A tryptophan sits on one of the helices of this binding site, in the company of phenylalanines, histidines and several loops. It belongs to our target, a DinB-like domain-containing protein from Flavobterium, and the binder facing it is a helical miniprotein of 70 residues. Nothing here is measured at the bench: structures and binding effects alike are computed predictions.

Target sequence: MTNNFDTAALIAETNATYEGMEQLLLTIDSNLWDKNPAENSWSVGQVMEHILKANSGLKSLFAENIGETNRPADEKVPVIKSVFLDFSTKLDAPGFIIPTEKTHDKQQQLDKMKALKDGTLQLIGSSDLSKTCMGFELPVFGYLTRLEWILFTLFHAQRHTNQIKNIITVINK

Starting binder: MSKEEIIKQLEESGPSTLRKLAKEAKEIENSDLSPEEKAKRIDKILEKAFLFLALYDDADPDEVFAYFLR

Co-folded model of the target and the binder:
């Protein structure tokens, strides 16, 4: 990498994020995987389904409509981080969305998460992270660089790791 | 931009963002592309929707598809 950011630190954060979540998930009995902690609140299996579907979108964004970046490649990282990791803030999904799957396979989701981690590491190692992904413009944030999208997915997983910790305190009672 | 302004703008722009992705999917569906190419491109639009919905707590990823078909 020829950019000014620390690629080794990004690799370390990617590993820490997903391995930390794996360590937490391994503590949860498979019998509790699909137990909802309250009415209208996700089970561990539903949270994992959400993370896996969202974060696996990274690869196709990296593959198309890549543009030059006219700003620091990490410029939007602090604001993205604050949205995901200030746990006092909650942004509710539209109220017409209905939960989908009620049952999940713990080992299958753990295997998919390992594949997601490995895929993210592959993108880090094979991509110019200073480039901008022009395939999707987020409201508020605009177009993100590859670096910013990777960190977006890591902060997303970290927010849900905190959510899973809270679920565990309830479902083990 | 303040955190309060960010939250307000995300609340205001969420439905329009999903409608914009749905419009793109509809344009693909109505195009001259093969059924295989249509499915491939619609899958990419769904991936973008799931990435966007990462910003929201408790979003249901499988119901995003039903929303887009309306």

Each mutant is built on the current lead, the best design so far, and compared with it. The starting binder holds that role first.

How do L55F and D58G alter the way the binder recognises the target?

Result: Predicted recognition worsens sharply. The binder's Leu55 normally nestles among the target's Phe84, Phe141 and Phe152, while its Asp58 forms a salt bridge with target Lys90. The mutant cannot be placed reliably, so there are no new contacts to interpret. Crowding and a looser loop are both possible causes.

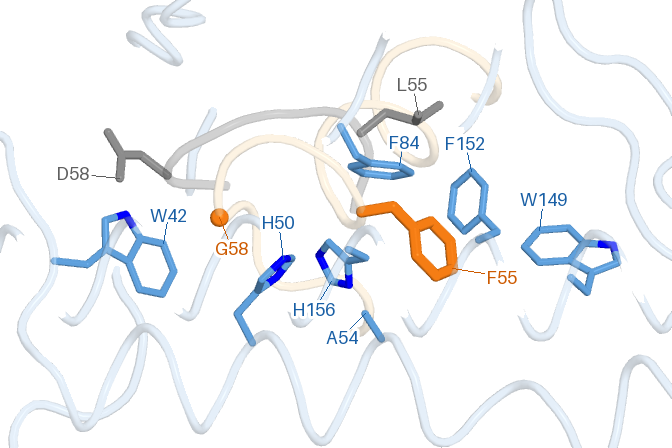
L55F and D58G near target Trp42, Phe84 and Phe152, with old side chains gray, new ones orange and target residues blue. Only one of the repeated predictions is pictured each time, with dashes for its possible hydrogen bonds; a bond that most other predictions lack is treated as absent in the text.

Would you expect L51F to destabilise the complex?

Result: Yes, the modelled complex is strongly destabilised. Leu51, on the binder's second helix, rests against target Gly57 and Trp149. Phenylalanine also reaches the target's Ala54, Leu58, Leu61, Phe136 and Phe152. Touching more need not mean fitting better, and the rigid ring may be too bulky here.

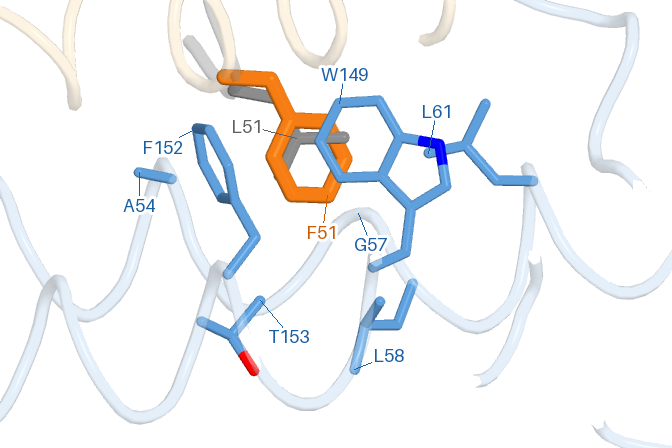
L51F among target Gly57, Leu58, Trp149 and Phe152.

Do L55A and D60R leave binding intact?

Result: No, predicted binding is severely impaired. Alanine at binder position 55 gives up leucine's aromatic neighbours, only grazing target Phe84 and Leu91. In the binder's loop, Arg60 trades contact with target Thr100 for backbone hydrogen bonds to Gly95 and Phe96. An underfilled hydrophobic pocket is a plausible cause, though either replacement could contribute.

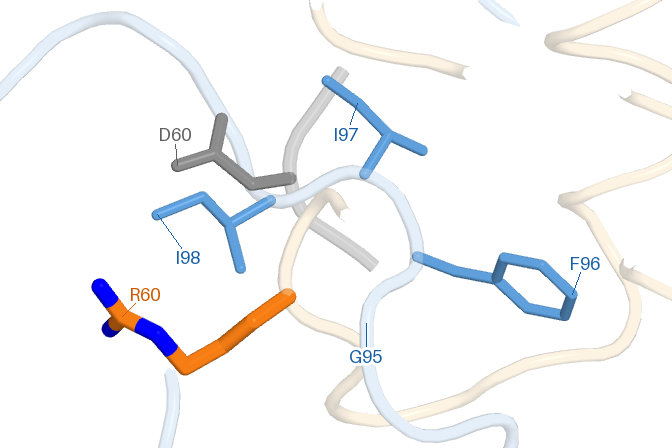
D60R beside target Gly95 and Phe96, with the old binder laid onto the new pose.

Which way do K44H and F52L shift affinity?

Result: Neither way; predicted affinity is about the same. On the binder's second helix, His44 hydrogen-bonds to target Glu64, which lysine hardly reached. Binder Leu52 keeps phenylalanine's contacts with target Phe136, Leu138 and Pro139, suggesting that this patch does not insist on a ring. Neither replacement is kept.

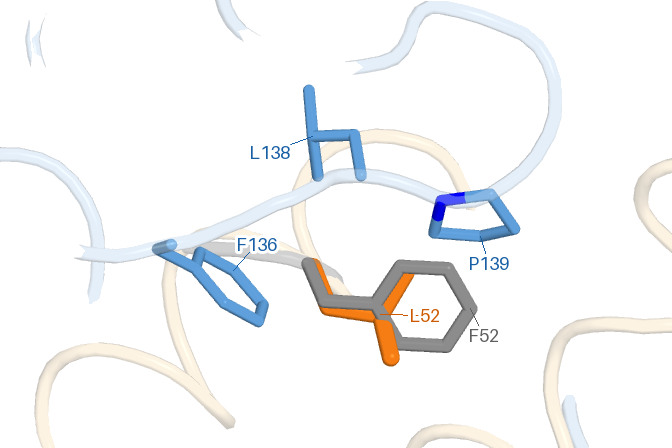
F52L against target Phe136, Leu138 and Pro139.

Is G14Y tolerated without loss of affinity?

Result: Yes, and predicted affinity even improves greatly. Gly14, on the binder's first helix, has no lasting contact with the target. Tyrosine reaches the target loop at Ala93 and Pro94, and binder Asp58 gains a hydrogen bond to that alanine's backbone. Aromatic rings sit well against proline, and replacing glycine may also steady the helix. This mutant becomes the current lead.

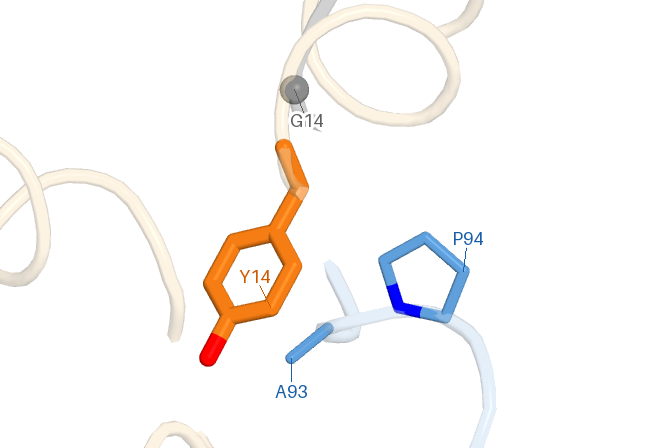
G14Y beside target Ala93 and Pro94.

What do L53P and D60N do to recognition?

Result: Recognition is predicted to worsen. Binder position 53 only brushes target His50 with either side chain, while the binder's Asn60 loses aspartate's hydrogen bond to target Thr100. That loss may matter, as may proline's tendency to distort a helix.

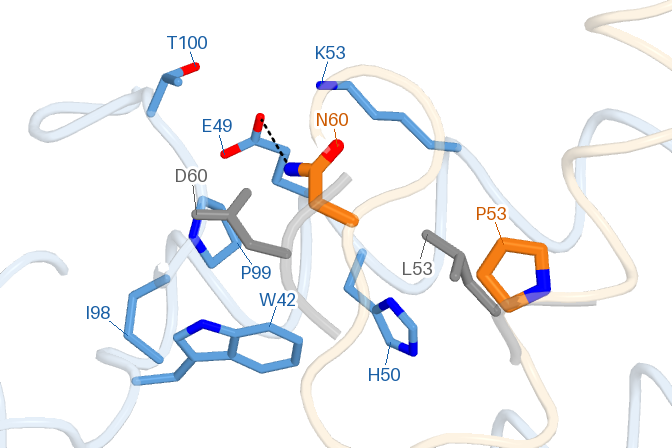
L53P and D60N near target His50, Pro99 and Thr100.

Would you expect D57L to make the complex less stable?

Result: Yes, computed stability falls steeply. Asp57, in the binder's loop, hydrogen-bonds to the backbone of target Leu91 and forms a salt bridge with Arg159. Leucine leans on the target's Arg159 and His160 but makes none of those bonds. A greasy side chain appears to be a poor match for this polar spot.

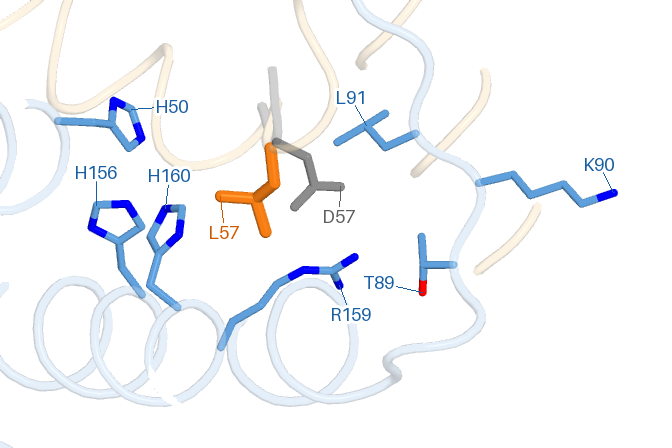
D57L among target Leu91, Arg159 and His160.

With Tyr14 now in the binder, does L51F leave binding intact?

Result: No, it badly impairs predicted binding. The ring again extends beyond leucine's partners, target Gly57 and Trp149, to Ala54, Leu58 and Phe152. Meanwhile the binder's first helix loses contacts, including that of Leu10 with target Pro139, so the extra bulk may nudge the binder out of position.

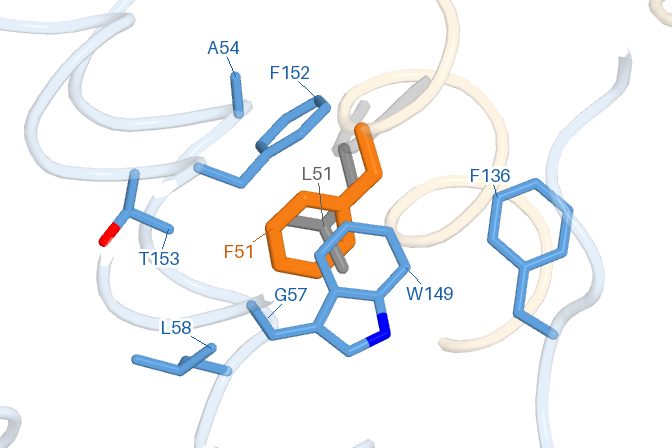
L51F near target Ala54, Gly57, Leu58 and Trp149.

In which direction do I7K and A54L move affinity?

Result: Upward; predicted affinity rises. The binder's Ala54 touches target Phe152 and His156, and leucine extends that reach to Trp149 and the target's own Ala54. On the first helix, binder Lys7 exchanges isoleucine's contacts with target Thr89 and Leu91 for a hydrogen bond to the Lys90 backbone. Fuller packing, the new bond or both could be responsible, and both replacements join the current lead.

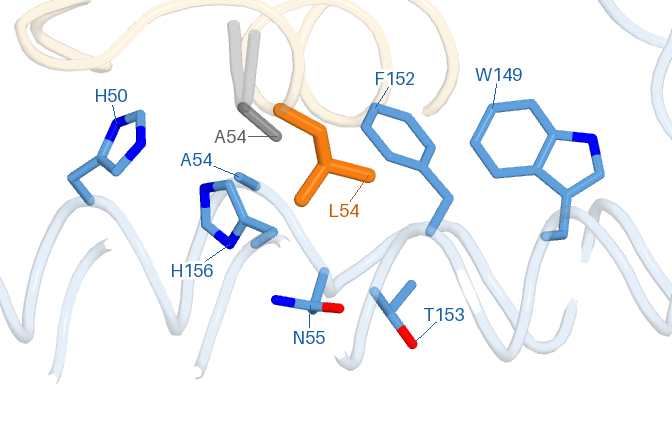
The binder's A54L among target Ala54, Trp149, Phe152 and His156.

Is L53I tolerated without a cost in affinity?

Result: No, the predicted loss is large. Both side chains merely skim target His50, so direct contacts do not explain it. Isoleucine branches close to the backbone and may disturb the end of the second helix. In keeping with that, binder Leu55 loses touch with target Leu138 and Pro139, and binder Tyr56 loses its backbone hydrogen bond to target His50.

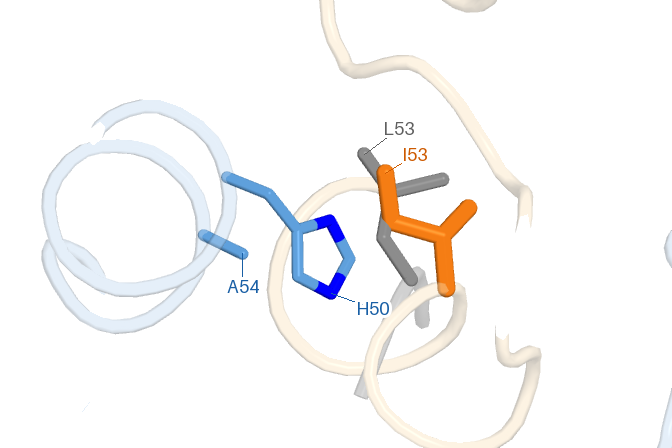
L53I beside target His50 and Ala54.

How does P61N change recognition of the target?

Result: Modelled recognition becomes much worse. Pro61, at the start of the binder's third helix, lies against target His50 and Lys53, whereas asparagine keeps only Lys53. Proline probably supplies both a compact nonpolar surface and a fixed backbone where loop turns into helix.

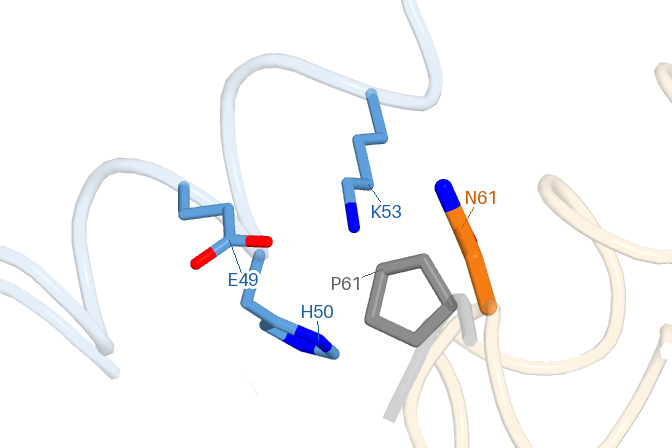
P61N near target Glu49, His50 and Lys53.

Should we expect E11K to destabilise the complex?

Result: No, predicted stability stays about the same. Glu11, on the binder's first helix, touches target Pro94 and sits near the similarly charged Asp92. Lysine keeps the proline contact and removes the charge mismatch to no clear benefit, so that repulsion seems minor. The current lead keeps glutamate.

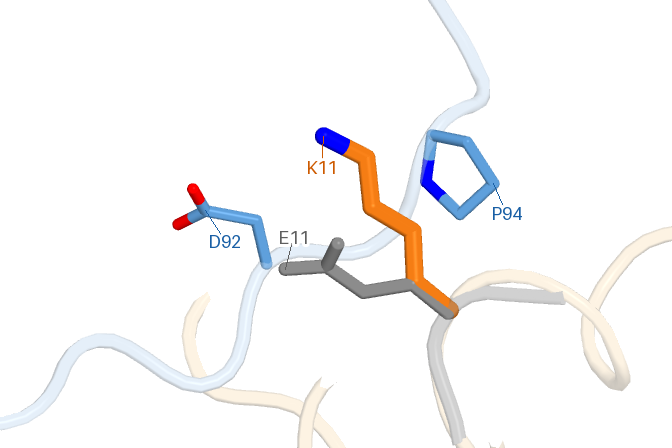
E11K beside target Asp92 and Pro94.

Does binding survive Y56F and D62N intact?

Result: No, it is predicted to suffer heavily. In the binder's loop, Phe56 still meets target Ala93 and adds Leu91, but the backbone hydrogen bond to His50 disappears. On the third helix, binder Asn62 swaps a salt bridge with target Lys102 for hydrogen bonds to Glu49 and Lys53. The new contacts apparently fail to compensate, though the two effects cannot be separated.

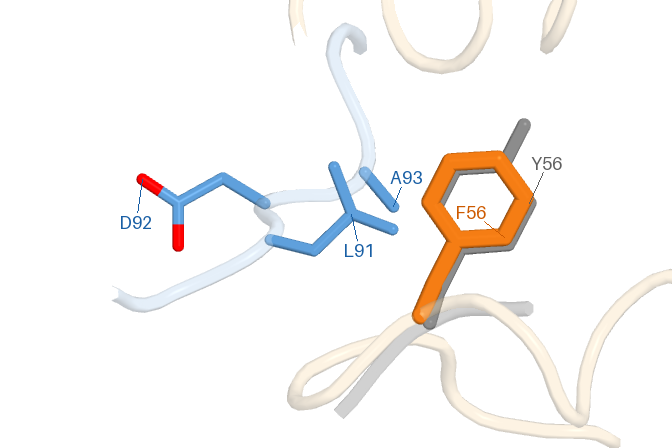
Y56F alongside target Leu91, Asp92 and Ala93.

Which way would you predict E47Q and D58G to shift affinity?

Result: Downward; computed affinity drops a long way. Binder Gln47 preserves glutamate's contact with target Gly57 and its hydrogen bond to Ser60. The binder's Asp58 lies against target Trp42, Asp92 and Phe96 and bonds to the Ala93 backbone, and glycine leaves little of this. The contacts point toward D58G, although this pair alone cannot establish that.

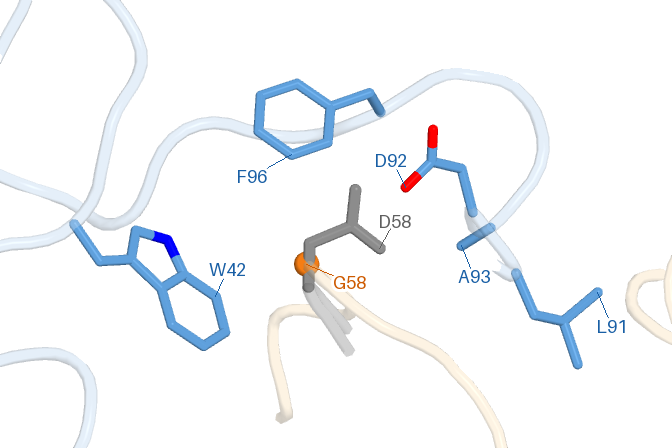
D58G near target Trp42, Ala93 and Phe96.

Are L54A and D62N tolerated with no loss of affinity?

Result: No, predicted affinity falls. Back as alanine, binder position 54 retains target Phe152 and His156 but lets go of Ala54 and Trp149. Binder Asn62 loses the salt bridge to target Lys102 and makes only faint contacts. Either loss could account for the decline.

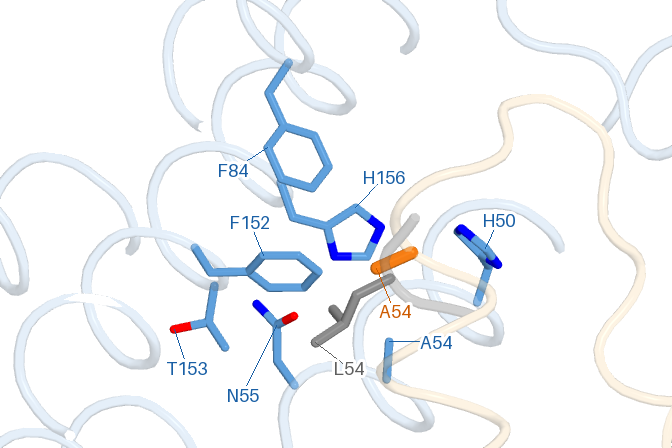
The binder's L54A near target Ala54, Phe152 and His156.

How do E11V and D57H affect recognition?

Result: Predicted recognition deteriorates greatly. Binder Val11 still touches target Pro94. Binder His57 keeps the backbone-to-backbone bond with target Leu91, but offers Arg159 a hydrogen bond in place of a salt bridge. Given the neutral E11K and the damaging D57L, the missing negative charge at position 57 is the likelier cause.

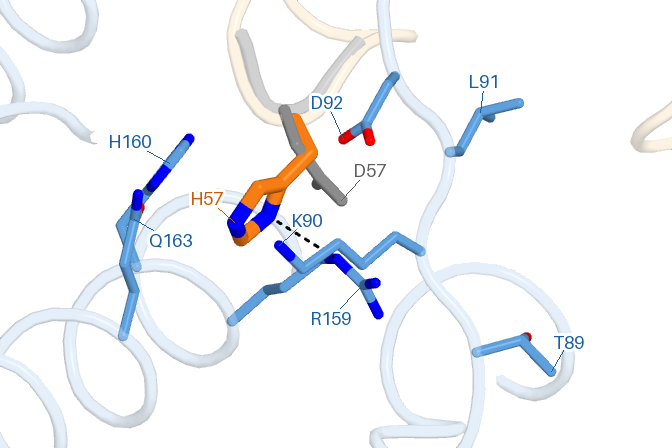
D57H among target Leu91, Arg159 and Gln163.

Would you expect D58G on its own to destabilise the complex?

Result: Yes, the modelled complex is far less stable. Glycine makes only glancing contact with target Trp42, Asp92 and Phe96, and the hydrogen bond to Ala93 is gone. This replacement therefore does harm without E47Q, probably by removing those interactions and making the binder's loop more flexible.

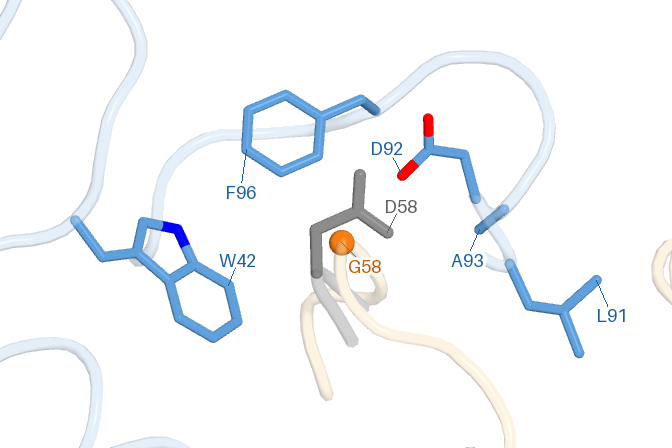
D58G beside target Trp42, Asp92, Ala93 and Phe96.

Do L54A and D58G together leave binding intact?

Result: No, predicted binding is impaired. The binder's Ala54 no longer reaches target Ala54 or Trp149, and its Gly58 lacks the bond to target Ala93. The setback is milder than with D58G alone, which the contacts do not explain. The effects of replacements need not simply add up.

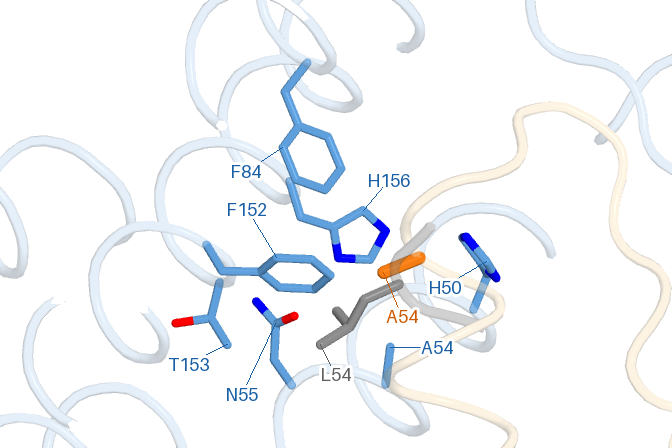
The binder's L54A with target His50, Ala54, Phe152 and His156.

The best design overall carries I7K, G14Y and A54L. It is predicted to bind far better than the starting binder, and its interface is modelled with confidence.

Final binder: MSKEEIKKQLEESYPSTLRKLAKEAKEIENSDLSPEEKAKRIDKILEKAFLFLLLYDDADPDEVFAYFLR

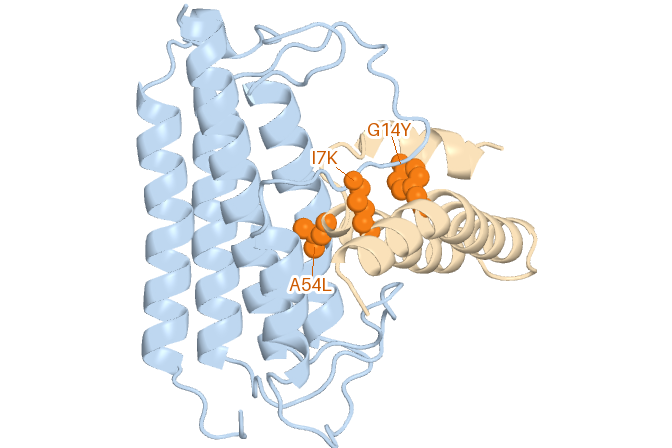
The whole final complex, with the target pale blue, the binder pale orange and the side chains that differ from the start as orange spheres.

So what does this target want from a binder? The predictions favor a closely fitted hydrophobic centre, with leucines at binder positions 51, 54 and 55 covering the target surface around Trp149, Phe152 and Phe84. They also favor tyrosine at binder position 14, against target Ala93 and Pro94. The binder's Leu54 and Lys7 share their credit, since they arrive together.

Beside that centre, the predictions favor a well-anchored binder loop: Asp57 for the target's Arg159 and Leu91 backbone, Asp58 for its Trp42, Ala93 and Phe96, and then Pro61 against its His50 and Lys53. The binder's Tyr56 and Asp62 look worth keeping too, though that evidence comes from paired replacements. Binder positions 11, 44 and 52 appear more forgiving.

The changes to avoid in the binder, by these predictions, are phenylalanine at 51, loss of either aspartate at 57 or 58, and asparagine at 61. Making position 55 larger or smaller also looks risky. Even Leu53, which hardly meets the target, is best kept in preference to isoleucine or proline, probably because it helps hold its neighbours in place.